A proline lies on a strand just past a short serine-alanine loop, in a site rich in isoleucine, valine and threonine. It belongs to our target, an FMN-dependent dehydrogenase from Actinomycetes, or possibly one domain of it.

The target sequence: MPSYRTVMTITTVVPGRRPEEVEHRARSVAHLEAWDIAIVSAQPRVTARFTASDEEEARAIHERILRAVTEVADVPRSRLAAVIGGRSRYLTPWASRDS

The starting antibody Fv: VH: EVQLVQSGAEVKKPGSSVKVSCKASGGTNSIPQLSWVRQAPGQGLEWMGGIVPVFDYINYAQKFQGRVTITADESTSTAYMELSSLRSEDTAVYYCARLFFPDEPTFSWGQGTLVTVSS VL: NFMLTQPHSVSESPGKTVTISCTRSSGDIGPLDVYWYQQRPGSAPTTVIYRNTNRPSGVPDRFSGSIDSSSNSASLTISGLKTEDEADYYCQSFDDDTSTWVFGGGTKLTVL

Folding the sequences together gives this model.
Amino acid sequence: MPSYRTVMTITTVVPGRRPEEVEHRARSVAHLEAWDIAIVSAQPRVTARFTASDEEEARAIHERILRAVTEVADVPRSRLAAVIGGRSRYLTPWASRDS
Amino acid sequence: EVQLVQSGAEVKKPGSSVKVSCKASGGTNSIPQLSWVRQAPGQGLEWMGGIVPVFDYINYAQKFQGRVTITADESTSTAYMELSSLRSEDTAVYYCARLFFPDEPTFSWGQGTLVTVSS
Amino acid sequence: NFMLTQPHSVSESPGKTVTISCTRSSGDIGPLDVYWYQQRPGSAPTTVIYRNTNRPSGVPDRFSGSIDSSSNSASLTISGLKTEDEADYYCQSFDDDTSTWVFGGGTKLTVL
């Protein structure tokens, strides 16, 4: 099955929550192949990798991950990418938090 | 928007330590990614280190490694910077600041804390 | 590790245009996001440019930022200079290799 990435900037956890809950919440709504954390250009970035049969399913999974993560953390920016030949091809522009 | 309020000015003797606080308010009430920056009298801005609480990540500028400790207390939304083995050249205004931008800037610099180290 | 080098001072007359340079010592400036801060005497710094060319809300459009790969530098340009623009200006970027912030040495702008 094709591989996709939900890329998120995550800044803070919701008061009373712990950092480890962020990954747990995402994994509760999607089967993730990877959860990578990095500081990239000063931004705290998470990449959640998953498989889906097509782009429509990938967008649905992406939205589930984003909703679940935003319940426990602040996510000002997010983006969906397809993985083609080991490279990311972005399917969406960077999305800002819409509250 | 995040607002950063720092503890008051301090006068210290050489060889002692100072701990400056930075309380974050507004926004989500969690402590954001913060940096500590100092400015000696008549000098430029110097990054000392920073903390990313969501990942339990702390990094220090090499110059301060071993003398600086940065911590955060999520229960009080307060970050701290402690500088040990103070010398006269550590006399400076110390700022906490939010230095990264995911989108539109929500810049916050604390008001600064003057630390004077005098013999 | 890299450094950001700025001129110590620049001066120009009201109504004129000034450009403050910020040169990267090693590695290419192109991949960097460059930030510019204004600091008036006795005050904390404020941001006038973020991510190379963007202005925060409330910053006049006479402030602009640019990148020049050929000189390996960033620039802050202030047109229509006003006496209120007299301040110290700092460039800054993030070093991904060390996960540290790097400030330029600062430039004193005098409006004569």
């Amino acid at each position: 099955m094709p591989s996709y990435r939900t890329v998120m900037t995550i800044t803070t956890v919701v008061p009373g929550r712990r950092p480890e809950e962020v990954e747990h919440r995402a994994r509760s709504v999607a089967h993730l192949e990877a959860w990578d954390i990095a500081i990239v250009s000063a931004q705290p970035r998470v990449t959640a990798r998953f498989t889906a049969s097509d782009e429509e399913e990938a967008r649905a999974i992406h939205e589930r991950i984003l909703r679940a993560v935003t319940e426990v953390a602040d996510v000002p920016r997010s983006r969906l990418a397809a993985v083609i030949g080991g490279r990311s091809r972005y399917l969406t522009p960077w999305a800002s938090r819409d509250s | 928007e995040v607002q950063l309020v720092q503890s008051g000015a301090e006068v210290k003797k050489p060889g002692s330590s100072v701990k400056v606080s930075c309380k974050a308010s507004g926004g989500t009430n969690s402590i954001p990614q913060l940096s500590w920056v100092r400015q000696a009298p008549g000098q430029g801005l110097e990054w000392m280190g920073g903390i990313v609480p969501v990942f339990d990540y702390i990094n220090y500028a090499q110059k301060f490694q071993g003398r600086v400790t940065i911590t955060a207390d999520e229960s009080t939304s307060t970050a701290y910077m402690e500088l040990s083995s103070l010398r006269s050249e550590d006399t400076a205004v110390y700022y906490c600041a939010r230095l990264f931008f995911p989108d539109e800037p929500t810049f916050s610099w604390g008001q600064g804390t003057l630390v004077t180290v005098s013999s | 590790n890299f450094m950001l080098t700025q001129p110590h001072s620049v001066s120009e007359s009201p109504g004129k245009t000034v450009t403050i340079s910020c040169t990267r010592s090693s590695g290419d400036i192109g991949p960097l996001d460059v930030y510019w801060y204004q600091q008036r005497p006795g005050s904390a710094p404020t941001t006038v440019i973020y991510r190379n060319t963007n202005r925060p809300s409330g910053v006049p459009d006479r402030f602009s930022g640019s990148i020049d790969s050929s000189s390996n530098s960033a620039s802050l340009t202030i047109s229509g200079l006003k006496t209120e623009d007299e301040a110290d200006y700092y460039c800054q970027s993030f070093d991904d290799d060390t996960s540290t912030w790097v400030f330029g040495g600062g430039t004193k702008l005098t409006v004569l």

Every structure and binding effect here is predicted by computation, and none is measured. Antibody residues carry H: for heavy or L: for light, numbered sequentially along each chain, while target residues have no prefix. Each trial modifies the parent, the best design so far.

H:Pro32 grazes Thr12, and H:Pro102 in CDR-H3 rests against Thr9 and Pro76. Should we expect H:P32Q with H:P102S to leave binding intact, or change it?

Prediction: Change it, for the better, giving a new parent. The antibody shifts: H:Gln32 meets Thr11, H:Gln33 and H:Leu99 reach Ala42, and H:Phe101 reaches Gln43. H:Ser102 has no steady partner, H:Ser30 leaves Thr12, and H:Asp103 loses its salt bridge to Arg77. Removing rigid prolines may let the loops resettle.

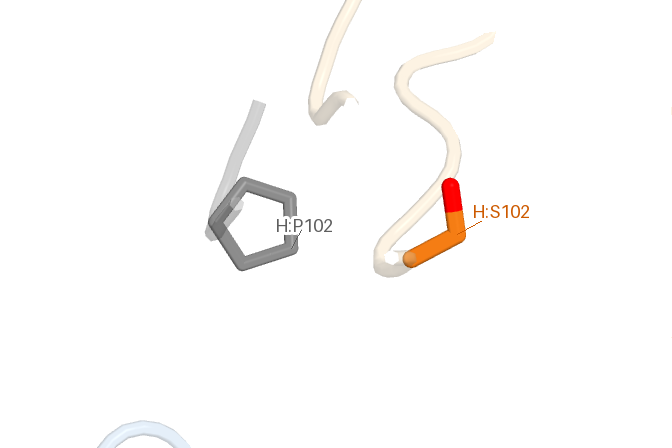
H:P102S, old side chain gray and new orange, with no target residue (blue in close-ups) near enough to draw. The close-ups each come from a single predicted structure, whose polar contacts are dashed; the text goes by what most predictions agree on, which may be fewer bonds.

H:Tyr57 in CDR-H2 leans on Ile39, and H:Leu99 on Ala42 and Gln43. Which tag fits H:Y57R with H:L99D: better, worse or tie?

Prediction: Far worse, with no reliable placement on the target. Burying a charge where leucine sits is a plausible cause.

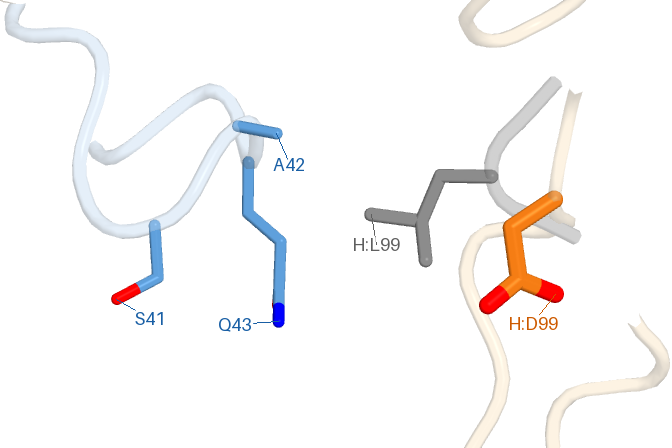
H:L99D beside Ser41, Ala42 and Gln43.

H:Pro105, L:Asp28 and L:Asp97 sit in binding loops without steadily touching the target. Does combining H:P105G, L:D28N and L:D97S help, hurt or do neither?

Prediction: It hurts badly, leaving the complex uncertain. The contacts do not explain why.

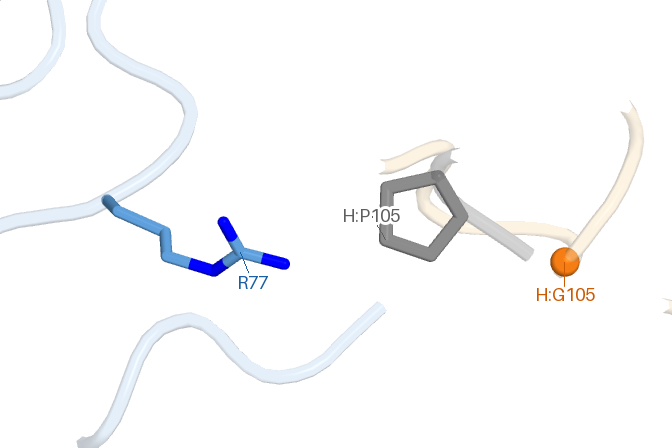
H:P105G with Arg77.

H:Phe55 in CDR-H2 nestles among Ile10, Ile37, Pro44 and Val46, while L:Phe94 in CDR-L3 covers Ser41 and Ala42. Will H:F55H with L:F94I alter binding?

Prediction: Yes, much for the worse, and no convincing pose emerges. Polar histidine probably suits the greasy patch poorly, and isoleucine lacks a flat face for the loop.

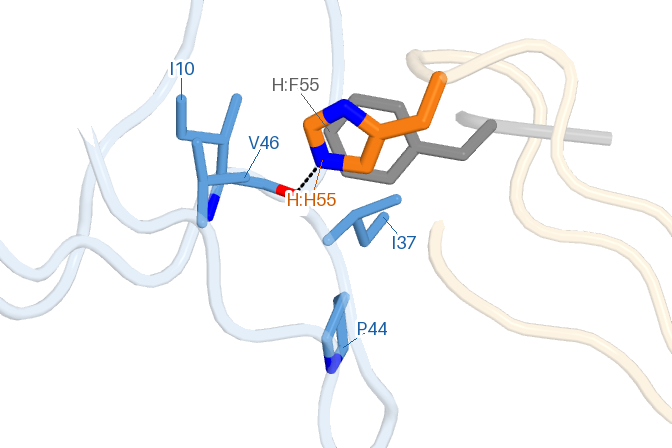
H:F55H among Ile10, Ile37, Pro44 and Val46.

H:Asp103 now lacks a steady partner, and L:Phe94 lies over Ser41 and Ala42. Is H:D103N with L:F94Q better, worse or a tie?

Prediction: Much worse, without a trustworthy pose. Trading the ring for a flexible amide may sacrifice packing.

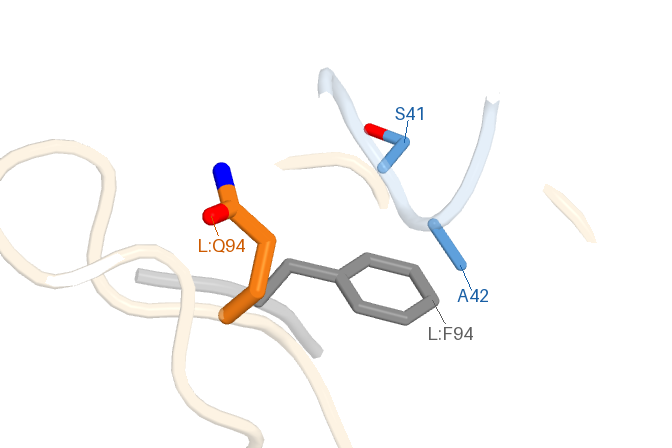
L:F94Q beside Ser41 and Ala42.

L:Arg51 sits near the like-charged Arg77, L:Phe94 covers Ser41 and Ala42, and L:Asp96 touches Val40 while hydrogen-bonding to the Ser41 backbone. How would you rate L:R51Q, L:F94Y and L:D96V together?

Prediction: They hurt, and the placement becomes doubtful. Valine's side chain cannot hydrogen-bond, which may outweigh any relief of charge repulsion.

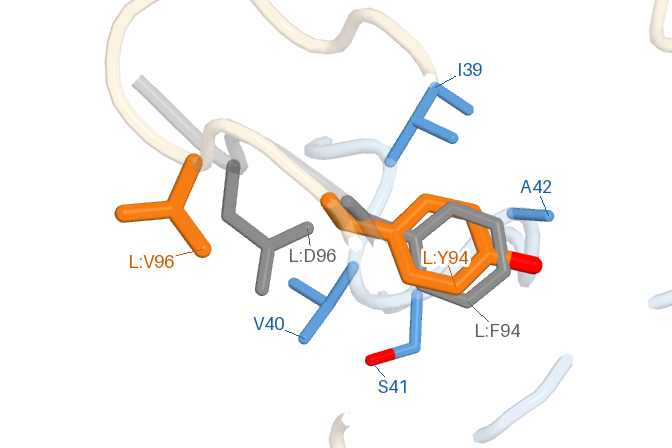
L:F94Y and L:D96V along Ile39 to Ala42.

H:Tyr57 contacts Ile39, L:Phe94 contacts Ser41 and Ala42, and L:Trp101 brushes Ala42. Should H:Y57F, L:F94L and L:W101M preserve binding, or change it?

Prediction: Change it, greatly for the worse, with no dependable pose. All three replacements are hydrophobic, so greasiness alone seems insufficient.

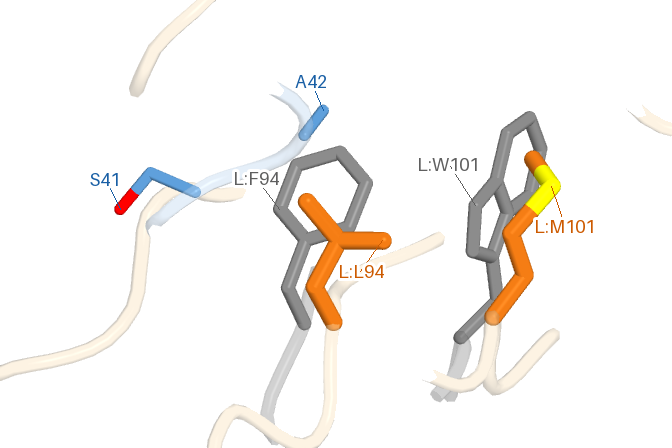
L:F94L and L:W101M beside Ser41 and Ala42.

H:Val52 fits against Ile39 and Pro44, H:Val54 against Thr11 and Thr12, and L:Asp96 against Val40 and Ser41. What tag would you give H:V52Y, H:V54M and L:D96Y?

Prediction: Far worse, and the antibody cannot be placed confidently. Every side chain grows, which suggests crowding.

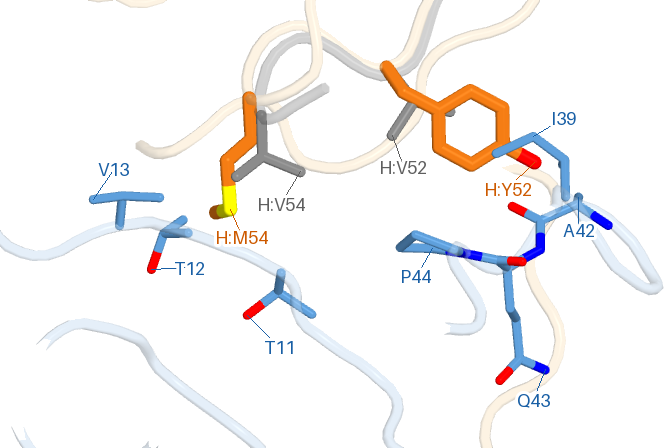
H:V52Y and H:V54M near Thr11, Thr12, Ile39 and Pro44.

H:Gln33 in CDR-H1 touches Ala42, H:Phe101 spans Thr11, Gln43 and Pro44, and H:Pro105 makes no lasting contact. Are H:Q33S, H:F101L and H:P105G helpful, harmful or neutral?

Prediction: Helpful, and all three enter the parent. H:Ser33 hydrogen-bonds to the Ala42 backbone, H:Leu101 keeps the ring's partners and adds Thr9, and H:Gly105 stays out of contact. Smaller side chains may fit more closely here. H:P105G also appears in the third trial, so it is evidently tolerable in some company.

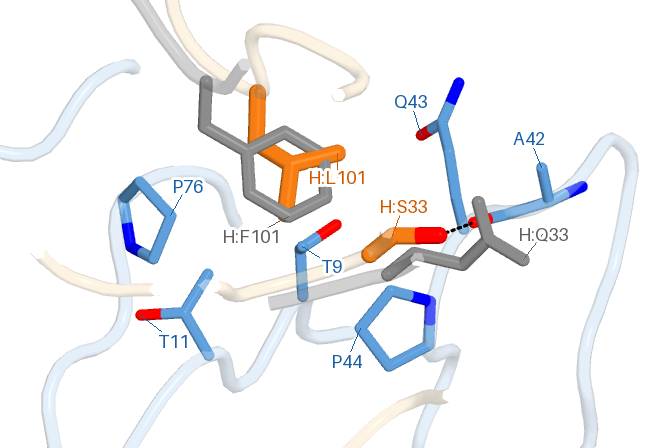
H:F101L and H:Q33S with Thr9, Thr11 and Ala42 to Pro44.

H:Ser102 skims Arg77, L:Asp96 holds Val40 and Ser41, and L:Ser99 just reaches Ile39. Do H:S102N, L:D96N and L:S99A leave binding as it is, or move it?

Prediction: They improve it, and this becomes the parent. H:Asn102 still skims Arg77, L:Asn96 keeps both the packing and the backbone hydrogen bond, and L:Ala99 settles onto Ile39. That nonpolar contact may contribute, though no change is isolated.

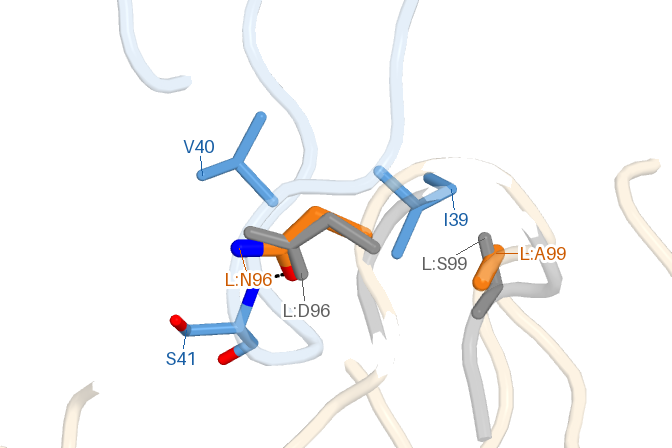
L:D96N and L:S99A beside Ile39, Val40 and Ser41.

H:Ser30 lightly touches Thr11 and Thr12, while H:Asn29 and L:Asp28 have no steady partners. Better, worse or tie for H:N29F, H:S30Y and L:D28N?

Prediction: Worse by far, with the pose unresolved. Two new rings may crowd CDR-H1, although L:D28N, shared with the third trial, is also a suspect.

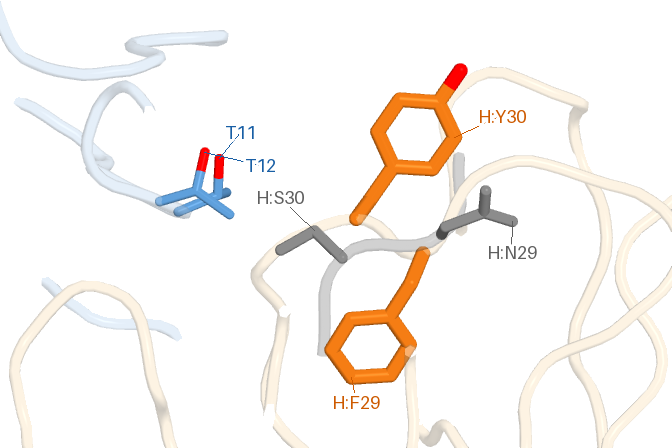
H:S30Y and H:N29F near Thr11 and Thr12.

H:Gln32 rests on Thr11, H:Phe55 on the hydrophobic patch around Pro44, and L:Ala99 on Ile39. How do H:Q32T, H:F55W and L:A99Y rate?

Prediction: They hurt severely, and no credible complex results. Tryptophan and tyrosine may be too large for these spaces.

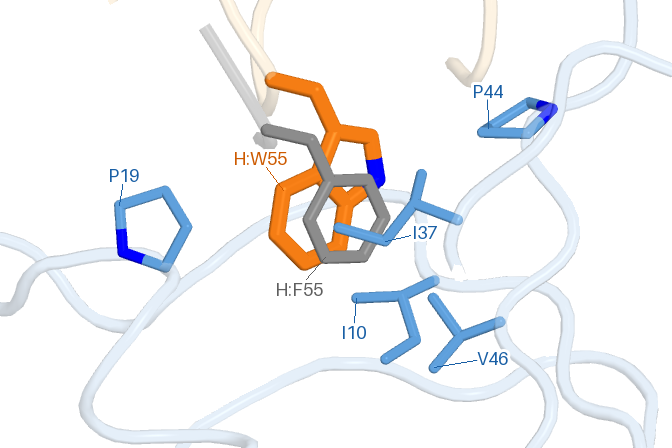
H:F55W among Ile10, Pro19, Ile37, Pro44 and Val46.

H:Tyr57 lies against Ile39, while L:Thr53 and L:Thr100 make no regular contact. Should we expect H:Y57R, L:T53S and L:T100S to affect binding?

Prediction: Yes, for the better, and the parent takes all three. H:Arg57 keeps Ile39 and hydrogen-bonds to the Ile37 backbone. Elsewhere H:Val54 gains Pro44 and H:Leu99 loses Gln43. Arginine's long stem and hydrogen-donating tip seem suited to this strand, which points to H:L99D as the second trial's likelier problem.

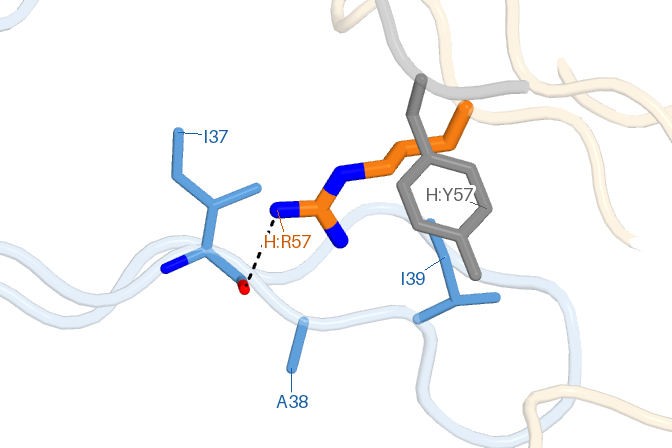
H:Y57R alongside Ile37, Ala38 and Ile39.

H:Ser30 grazes Thr12, H:Ser33 bonds to the Ala42 backbone, and H:Arg57 engages Ile37 and Ile39. Which tag belongs on H:S30R, H:S33D and H:R57S?

Prediction: Far worse, with no settled pose. Aspartate may bring an unpaired charge against Ala42, and serine is probably too short to replace arginine.

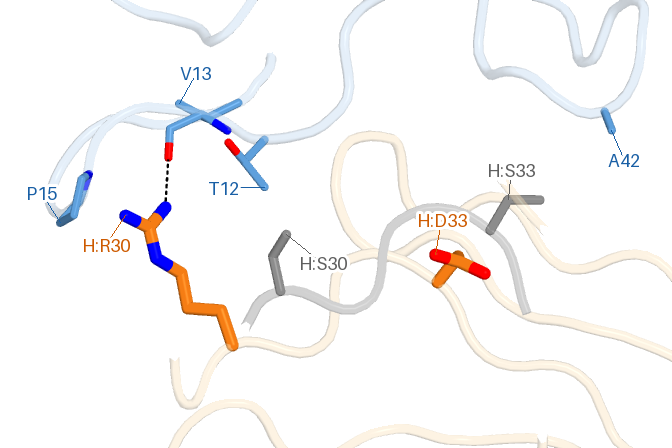
H:S30R and H:S33D with Thr12, Val13, Pro15 and Ala42.

H:Val54 touches Ile10, Thr11, Thr12 and Pro44. H:Phe55 fills its patch, now including Pro19, and L:Asp33 hydrogen-bonds to Ser41. Do H:V54N, H:F55G and L:D33N help, hurt or make no difference?

Prediction: They hurt greatly, and the docking is unreliable. Stripping nonpolar surface from CDR-H2 is the likely cost.

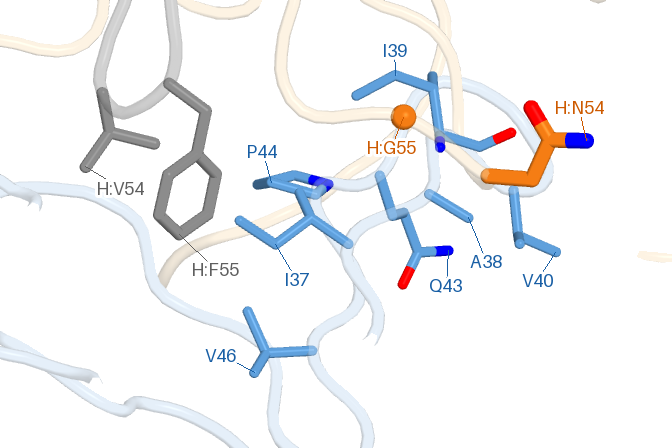
H:V54N and H:F55G near Ile37, Ile39, Pro44 and Val46.

H:Arg57 holds Ile37 and Ile39, H:Leu101 spans Thr9, Thr11, Gln43 and Pro44, and L:Asn96 holds Val40 and Ser41. Would H:R57Y, H:L101I and L:N96D keep binding the same, or change it?

Prediction: Change it, sharply for the worse. The antibody moves: H:Tyr57 lands on Ala42 and Gln43, while L:Asp96 meets Arg77 and forms a salt bridge with Arg79. H:Ile101 loses steady contact, and H:Val54 leaves Ile10 and Pro44. Two changes restore residues of earlier parents, so isoleucine's branching near the backbone is a suspect.

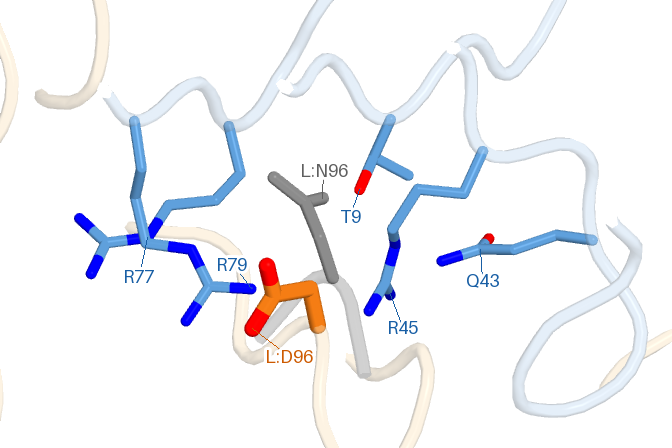
L:N96D with Thr9, Gln43, Arg45, Arg77 and Arg79.

L:Phe94 covers Ser41 and Ala42, and L:Asn96 touches Val40 and bonds to Ser41. Is L:F94Y with L:N96V better, worse or a tie?

Prediction: Much worse, with no clear placement. As in the sixth trial, the added hydroxyl, the loss of a polar side chain, or both may be responsible.

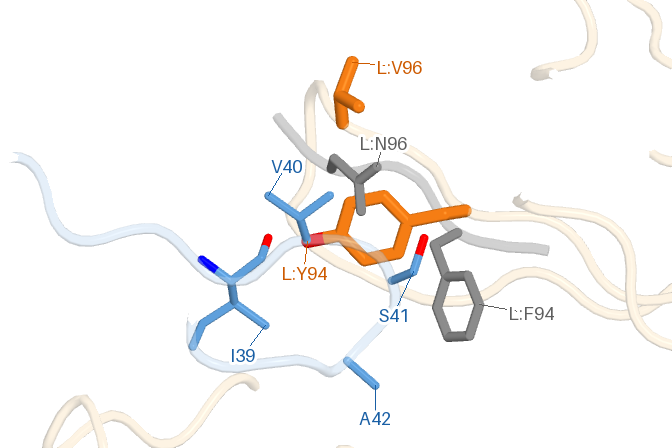
L:N96V and L:F94Y along Ile39 to Ala42.

The best design is therefore the thirteenth trial's, predicted to be far better than the start and modelled with a confident interface. It carries H:P32Q, H:Q33S, H:Y57R, H:F101L, H:P102N, H:P105G, L:T53S, L:D96N, L:S99A and L:T100S.

Its sequence: VH: EVQLVQSGAEVKKPGSSVKVSCKASGGTNSIQSLSWVRQAPGQGLEWMGGIVPVFDRINYAQKFQGRVTITADESTSTAYMELSSLRSEDTAVYYCARLFLNDEGTFSWGQGTLVTVSS VL: NFMLTQPHSVSESPGKTVTISCTRSSGDIGPLDVYWYQQRPGSAPTTVIYRNSNRPSGVPDRFSGSIDSSSNSASLTISGLKTEDEADYYCQSFDNDTASWVFGGGTKLTVL

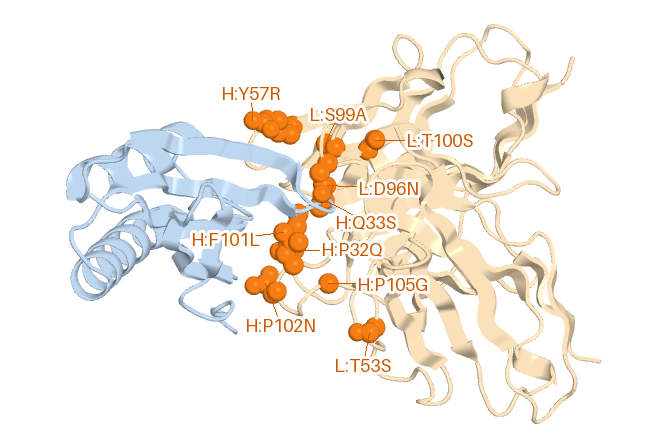
The final complex, target pale blue and antibody pale orange, with side chains that differ from the start as orange spheres.

So what does this target want? The predictions favor closely fitted nonpolar side chains around Pro44: H:Phe55 on the patch with Ile10, Pro19, Ile37 and Val46, compact H:Val52 and H:Val54 nearby, and H:Leu101 reaching to Thr9 and Thr11. H:Leu99 and the plain ring of L:Phe94 cover Ala42, small L:Ala99 meets Ile39, and H:Gln32 rests on Thr11.

Around that core, they favor polar side chains that bond to the target's backbone: H:Ser33 to Ala42, H:Arg57 to Ile37 and L:Asn96 to Ser41. They disfavor replacing either phenylalanine, enlarging the small contact residues, or adding acids beside Ala42. Since every trial combines changes, each preference for a single position remains an inference.